# Side-chain substitutions in a minibinder against a DUF3859 protein

The surface covered by the binder consisted of exposed β-strands and adjoining loops on a DUF3859 domain-containing protein from Rhodobacterales. It offered backbone groups for strand pairing and nonpolar side chains interspersed with charged ones. All structures and binding effects described here were estimated by computation and would have to be confirmed by experiment.

Target sequence: MIRAALLATTALALPAAAQETSADLYINHALMAEVSYGLNCAVEIVGSLDAPGTERGRVDVFDTPPELSPLGQVVPALLGLGFGVRARAADGVSISGAIFHVIHPPFDGTGTTEQSWQASYTDKALSTHLYRFDFPYEAMTGTWVMEAVHEGELLYRIPFTVVPPEAYPGARELCDPEGLLSLNALPRHPA

Starting minibinder, 63 residues: MSEEIKSIIKQAVEFMKENDKEYIIVKIPKEKSKNYDILELYAKELGVEVYDTNSGFYYTFEL

Modelled complex:
């Protein structure tokens, strides 16, 4: 009962067996409220700061607030585009130490299929958890699933379909509605 | 770890002052999000308000 049951629970949590493209959308309404999901545009980088401990050695600076717009579950595979989930805890609920999981198709090279970060929710403010395609190898088409878990309890599961930009209506204008900026968000052959 | 977060906050303040910005948004690398509580604490000590507009990754800084 003790460790065997817990280990079996952990082993059953191997999401690779649940890589089904039809993961059901789920929201735990006892624990979560005001759950929404959608896109977060890549905004113009206006500067950078030194961060030697990062892959690029720098962190980006923006002066335009990110938001989830448009809402939805279909995501174009655009470099710099983000997508994710915005939510709060239900009235009278506070959640600390939750884990936000992003389950995705295998990245070329590494074979990585899941990444995770710590998350918290209060009933007083909305929190947003995103994944952003920072590098071309991350923009993998297929099924992505974002879920948050706290102490073995699922808070939400939001499946997304990442598609080639040419399969997304208006992808070119998505984050530049005026069309004045040349977005390199559309995939191009690397030549 | 905490030293890099403090450095980022100090640089953010300097960036806002040098560029005459009322606010900026700094994208924290995914691997740094674990220091979330320390970021808010240290930013407040520097006289800067921080808003978590995209939990764990994007922070809005104001002077």

In the starting model, the binder's first strand paired with the target, Ile25 and Lys27 making backbone hydrogen bonds with target Phe62 and Asp60, respectively. The binder's first helix lay against target Leu49 and its neighbors, while its third strand reached target Trp117 and Leu130. Each design was made from the running best and compared with it.

## 1. Alanine at 33 and aspartate at 57

The first design had alanine in place of Ser33, a loop residue that grazed target Trp117, and aspartate in place of Phe57, which rested on target Trp117 and Leu130 from the third strand. The pair was computed to be unfavorable, and the starting design was kept. No reliable binding mode emerged. Exchanging an aromatic ring for a charge beside nonpolar residues was a plausible cause.

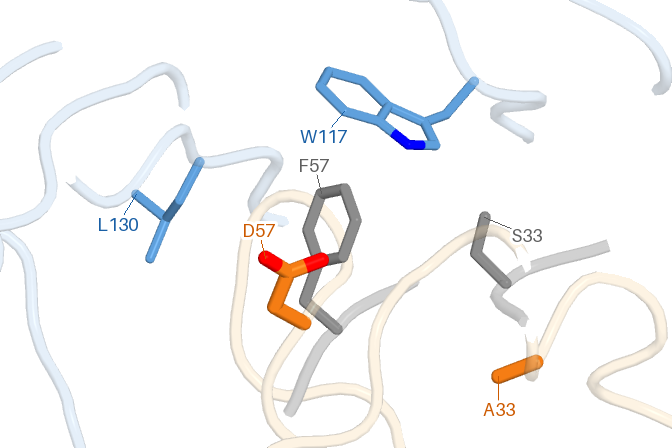
Aspartate in place of Phe57 and alanine in place of Ser33, overlaid on the earlier pose near target Trp117 and Leu130, with old side chains gray, new ones orange and target residues blue. The close-ups each come from a single predicted structure, whose polar contacts are dashed; the discussion ignores those that don't recur across predictions.

## 2. Tyrosine at 30 and tryptophan at 33

One binder loop received tyrosine in place of Lys30 and tryptophan in place of Ser33. The serine had only brushed target Trp117, whereas the lysine had contacted target Trp117 and Tyr131 and formed salt bridges with target Asp134 and Glu138. These substitutions were predicted to impair binding and were dropped. The binder could not be placed confidently, perhaps because charge pairing was lost or two bulky rings crowded the loop.

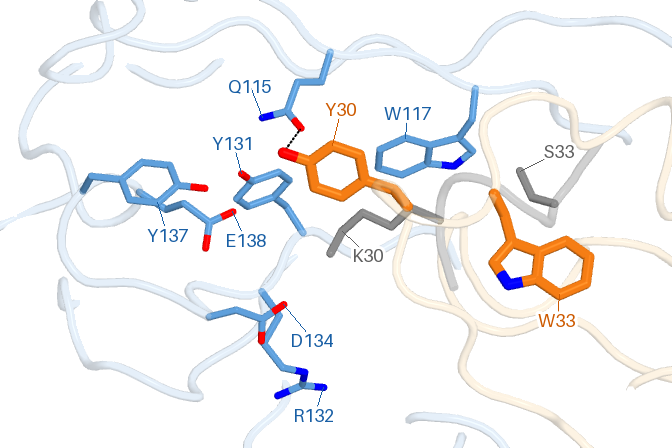
Tyrosine in place of Lys30 and tryptophan in place of Ser33, near target Trp117, Tyr131, Asp134 and Glu138.

## 3. Leucine at 4 and serine at 56

This design carried leucine in place of Glu4 in the first helix and serine in place of Gly56 in the third strand. The glutamate had touched target Ala51 and hydrogen-bonded to the backbone of target Gly53; the glycine had no stable contact. The combination was predicted to improve binding greatly and became the running best.

Leu4 still lay on target Ala51, a suitably nonpolar partner, and Ser56 made no lasting contact. The binder shifted, so that its Lys44 hydrogen-bonded to target Ser120 and its Glu49 formed a salt bridge with target Arg86, while its Lys27 lost a bridge to target Asp134. The gain may have come from this repositioning, but neither substitution could be credited alone.

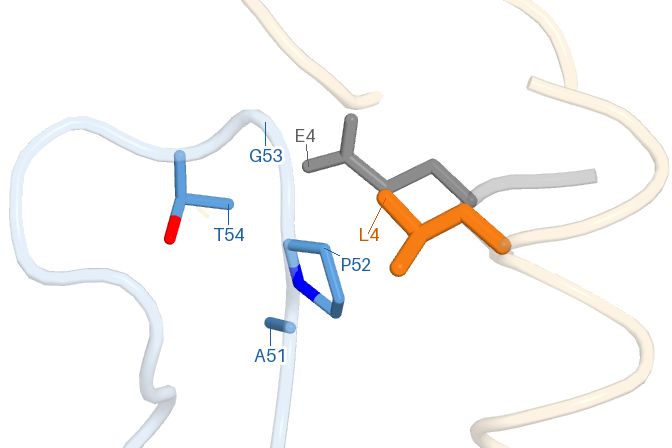
Leucine in place of Glu4, beside target Ala51, Pro52, Gly53 and Thr54.

## 4. Threonine at 15 and serine at 51

Threonine was put in place of Phe15 in the first helix, and serine in place of Tyr51 in the second strand. The phenylalanine had covered target Val46, Gly47, Leu49 and Val61, and the tyrosine target Pro66 and Thr128. The design was computed to be strongly unfavorable and was discarded. Thr15 scarcely reached target Leu49, and Ser51 kept only target Thr128, suggesting that small polar groups could not replace the rings' broad packing.

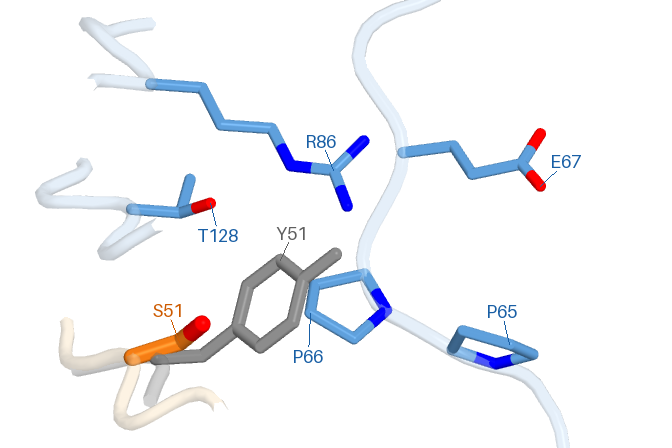
Serine in place of Tyr51, near target Pro66 and Thr128.

## 5. Leucine at 12 and lysine at 49

Next came leucine in place of Ala12, a first-helix residue lightly touching target Leu49, and lysine in place of Glu49. That loop glutamate had paired with target Arg86, leaned on target Leu126 and hydrogen-bonded to target Thr128. Together they were predicted to impair binding severely, so design 3 stood. The complex was too uncertain to interpret, although lysine may have repelled the arginine and leucine may have crowded the helix.

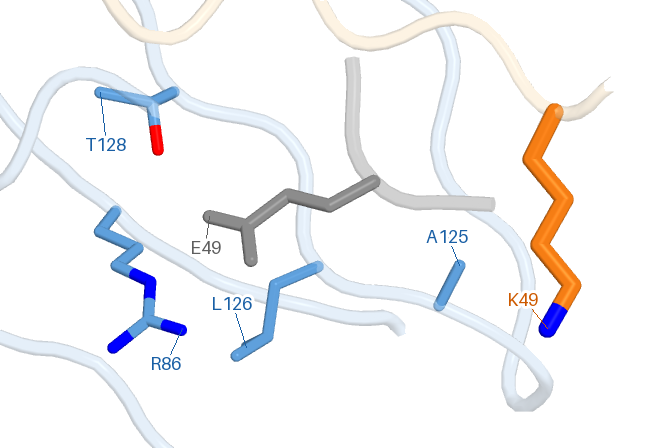
Lysine in place of Glu49, overlaid on the earlier pose near target Arg86, Leu126 and Thr128.

## 6. Tyrosine at 27 and threonine at 51

Two strands were altered, with tyrosine in place of Lys27 and threonine in place of Tyr51. The lysine side chain had lain along target Phe62, and the tyrosine against target Pro66 and Thr128. The result was computed to be unfavorable and was not retained. In a shifted pose, Tyr27 kept its backbone bond to target Asp60 and met target Arg132, but Thr51 had no steady partner. Binder Glu49 also parted from target Arg86, and these losses probably outweighed the new packing.

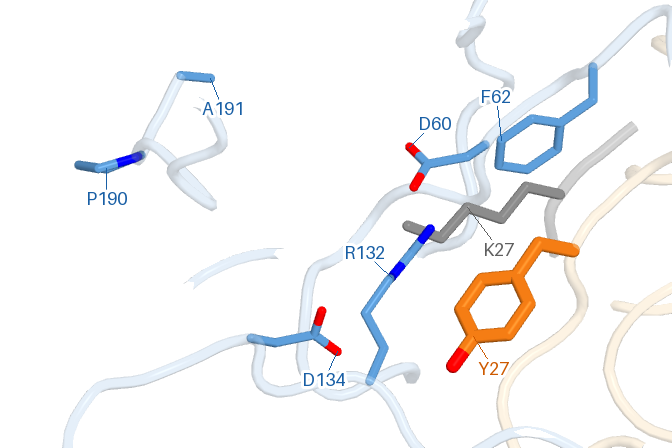
Tyrosine in place of Lys27, near target Asp60, Phe62 and Arg132.

## 7. Arginine at 49 and 52

Arginine was introduced in place of both Glu49, the partner of target Arg86, and Asp52 in the second strand. The aspartate had hydrogen-bonded to target Trp117 and His129 and paired through its backbone with target Thr128 and Leu130. This double charge reversal was predicted to impair binding greatly and was dropped. The binder moved: Arg49 bonded to target Ser127, and Arg52 stayed on target Trp117 without the strand pairing. Losing both the salt bridge and that pairing was the likely cost.

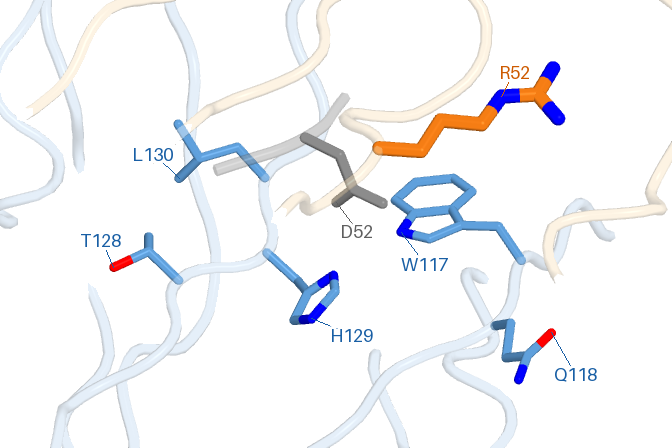
Arginine in place of Asp52, near target Trp117, Thr128, His129 and Leu130.

## 8. Valine at 4 and tyrosine at 15

The first helix took valine in place of Leu4, which touched target Ala51, and tyrosine in place of Phe15, which covered the patch around target Leu49. The pair was computed to be highly unfavorable, leaving design 3 as the running best. The pose changed, with Val4 meeting target Gly53. Tyr15 retained target Leu49 and Val61 and hydrogen-bonded to the backbone of target Val46, but binder Lys44 lost target Ser120. Even conservative substitutions could apparently displace distant contacts.

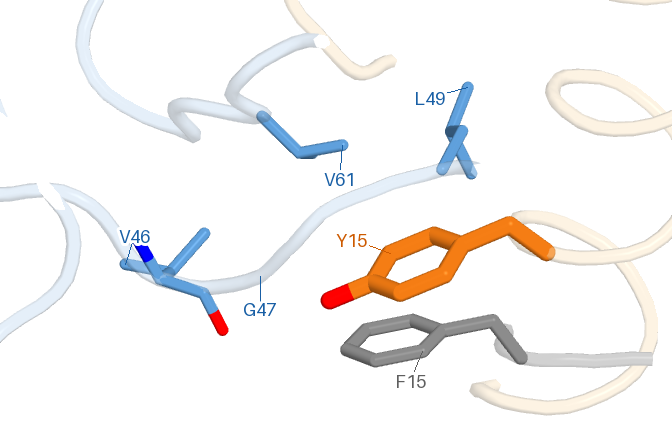
Tyrosine in place of Phe15, against target Val46, Gly47, Leu49 and Val61.

## 9. Alanine at 24 and leucine at 49

This design combined alanine in place of Ile24, a first-strand contact with target Val61, and leucine in place of Glu49, which engaged target Arg86, Leu126 and Thr128. It was predicted to impair binding sharply and was set aside. No dependable pose was obtained. Leucine could supply neither the salt bridge nor the hydrogen bond, and alanine may have left a packing gap.

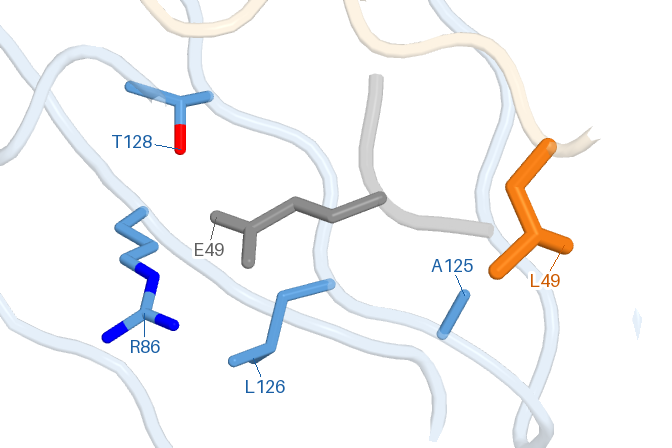
Leucine in place of Glu49, overlaid on the earlier pose near target Arg86, Leu126 and Thr128.

## 10. Glutamate at 8 and 54

Glutamate went in place of both Ile8, a first-helix residue skimming target Leu49 and Asp50, and Asn54. The loop asparagine had packed against target Trp117 and Tyr131 and hydrogen-bonded with target Leu130, Arg132 and Glu138. The change was computed to be strongly unfavorable and was rejected. The binder's placement was unresolved. Glu54 may have been repelled by target Glu138, or Glu8 may have disturbed the helix's nonpolar packing.

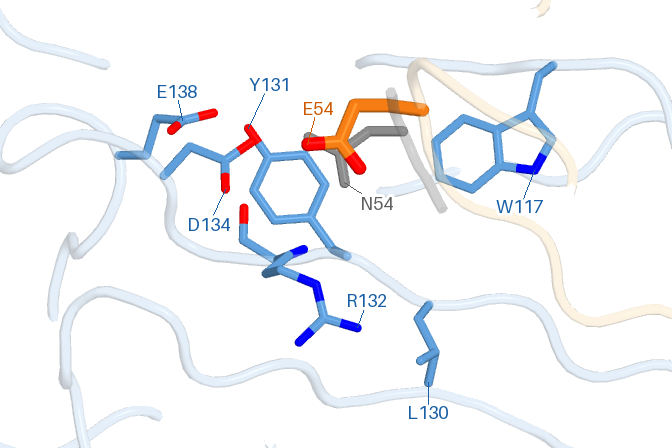
Glutamate in place of Asn54, near target Trp117, Tyr131, Asp134 and Glu138.

## 11. Glutamate at 4 and glutamine at 25

Glutamate returned in place of Leu4, beside target Ala51, along with glutamine in place of Ile25, which rested on target Phe62 and Pro65. These substitutions were predicted to impair binding greatly, and neither was kept. Glu4 regained its bond to target Gly53. Gln25 preserved strand pairing but exchanged its nonpolar partners for packing and a hydrogen bond with target Thr64. The added polar bonds seemed a poor return for lost hydrophobic contact.

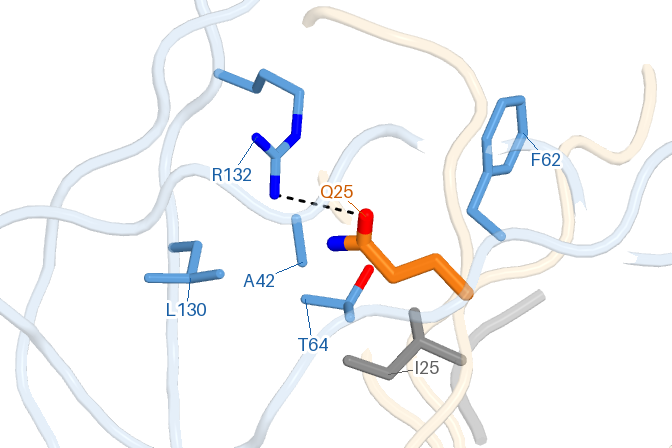
Glutamine in place of Ile25, with the earlier binder overlaid on the new pose near target Phe62 and Thr64.

## 12. Aspartate at 53 and glycine at 54

The loop after the second strand received aspartate in place of Thr53 and glycine in place of Asn54. The threonine had touched target Leu130, while the asparagine had engaged target Trp117, Leu130, Tyr131, Arg132 and Glu138. The design was computed to be strongly favorable and became the running best.

Asp53 stayed on target Leu130, and Gly54 only grazed target Trp117 and Leu130, so the local contacts did not explain the gain. Elsewhere, binder Leu4 moved from target Ala51 to Pro52, and binder Tyr36 came onto target Ala51. Glycine's backbone freedom may have relaxed the turn, although its effect was not separated from that of aspartate.

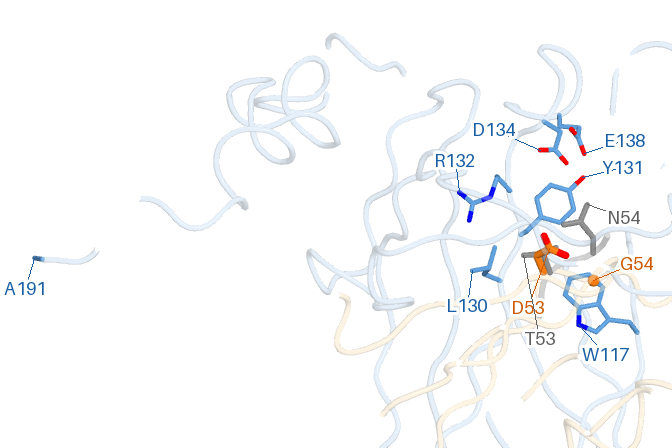
Aspartate in place of Thr53 and glycine in place of Asn54, near target Trp117, Leu130, Arg132 and Glu138.

## 13. Tyrosine at 27 and valine at 55

Tyrosine in place of Lys27, which contacted target Asp60 and Phe62, was now paired with valine in place of Ser55, a loop residue without a stable partner. The pair was predicted to impair binding severely, and design 12 stood. No trustworthy complex resulted. Together with design 6, this suggested that a rigid ring suited position 27 less well than lysine, though valine might also have strained the loop.

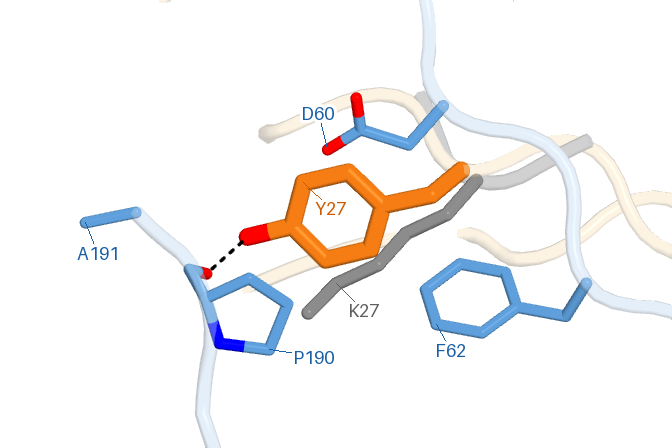
Tyrosine in place of Lys27, beside target Asp60 and Phe62.

## 14. Leucine at 32 and threonine at 53

Two loops changed, with leucine in place of Lys32 and threonine in place of Asp53. The lysine had brushed target Gly53, Thr54 and Glu55, and the aspartate had rested on target Leu130. The design was computed to be highly unfavorable and was discarded. In an altered pose, Leu32 only skimmed target Thr54, and Thr53 target Leu126. Aspartate, common before glycine in tight turns, may have supported the loop's shape.

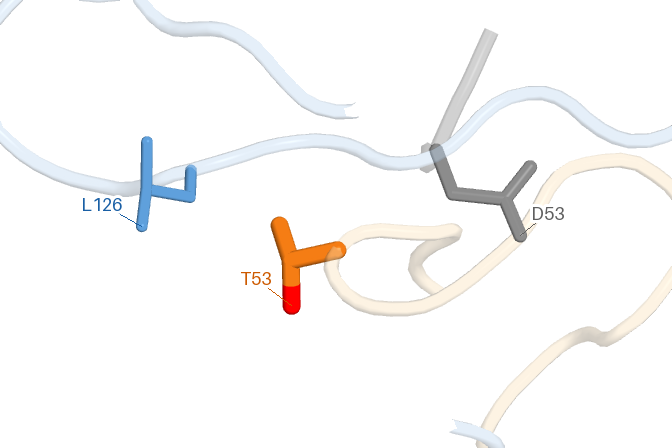
Threonine in place of Asp53, with the earlier binder overlaid on the new pose near target Leu126.

## 15. Leucine at 32 and glutamine at 57

Leucine in place of Lys32, near target Thr54, was combined with glutamine in place of Phe57, which by now had no steady target contact. The substitutions were predicted to impair binding and were not adopted. Gln57 packed against target His129 and Leu130 and bonded to the latter's backbone, but the binder shifted and its Tyr23 left target Pro65. The loss was smaller than in design 14, which shared Leu32, hinting that Asp53 mattered without proving it.

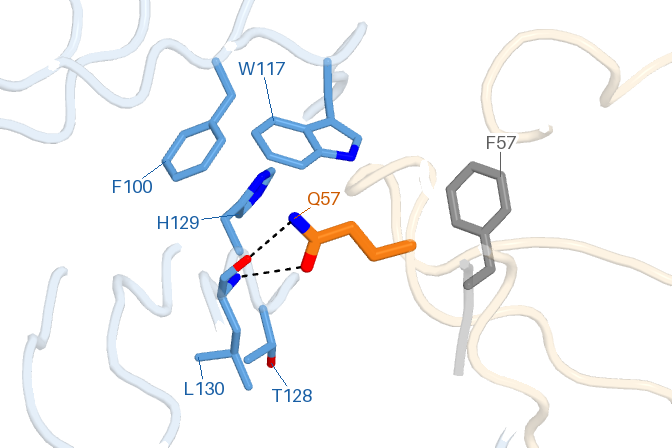
Glutamine in place of Phe57, near target Trp117, His129 and Leu130.

## The preferred design and its interface

Design 12 was the best overall and was predicted to bind far better than the start. It carried Leu4, Asp53, Gly54 and Ser56.

Final sequence: MSELIKSIIKQAVEFMKENDKEYIIVKIPKEKSKNYDILELYAKELGVEVYDDGSSFYYTFEL

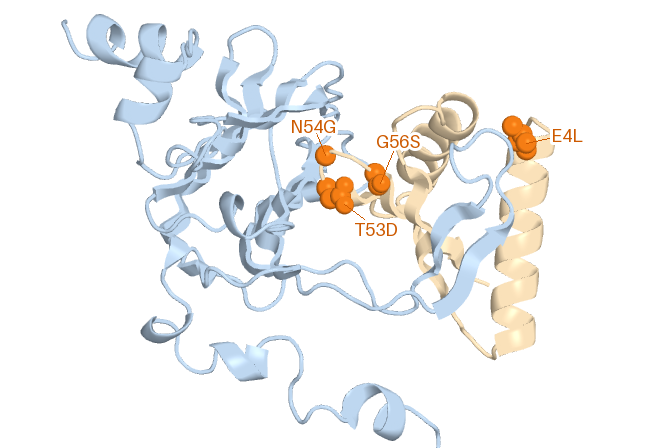
The final complex, with the target pale blue, the binder pale orange and side chains differing from the start as orange spheres.

The predictions favored a binder that paired with two target strands: binder positions 25 and 27 with target Phe62 and Asp60, and binder positions 50 and 52 with target Leu126, Thr128 and Leu130. Nonpolar side chains were preferred around this framework, namely leucine at 4 by target Pro52, phenylalanine at 15 over target Leu49, isoleucines at 24 and 25 on target Val61 and Phe62, and tyrosine's ring at 51 on target Pro66. The favored polar features were glutamate at 49 facing target Arg86, lysine at 27, and aspartate at 52 followed by an aspartate–glycine loop. Binder Tyr36 and Lys44 added second-helix contacts but were never varied.

The predictions argued against shrinking the rings at 15 and 51, removing or reversing the charge at 49, placing tyrosine at 27, or making positions 8, 15 and 25 more polar. Because substitutions came in pairs, each single-position preference remained an inference. New hydrogen bonds often accompanied poorer predicted binding, so the fit of the whole binder appeared a better guide than any one added contact.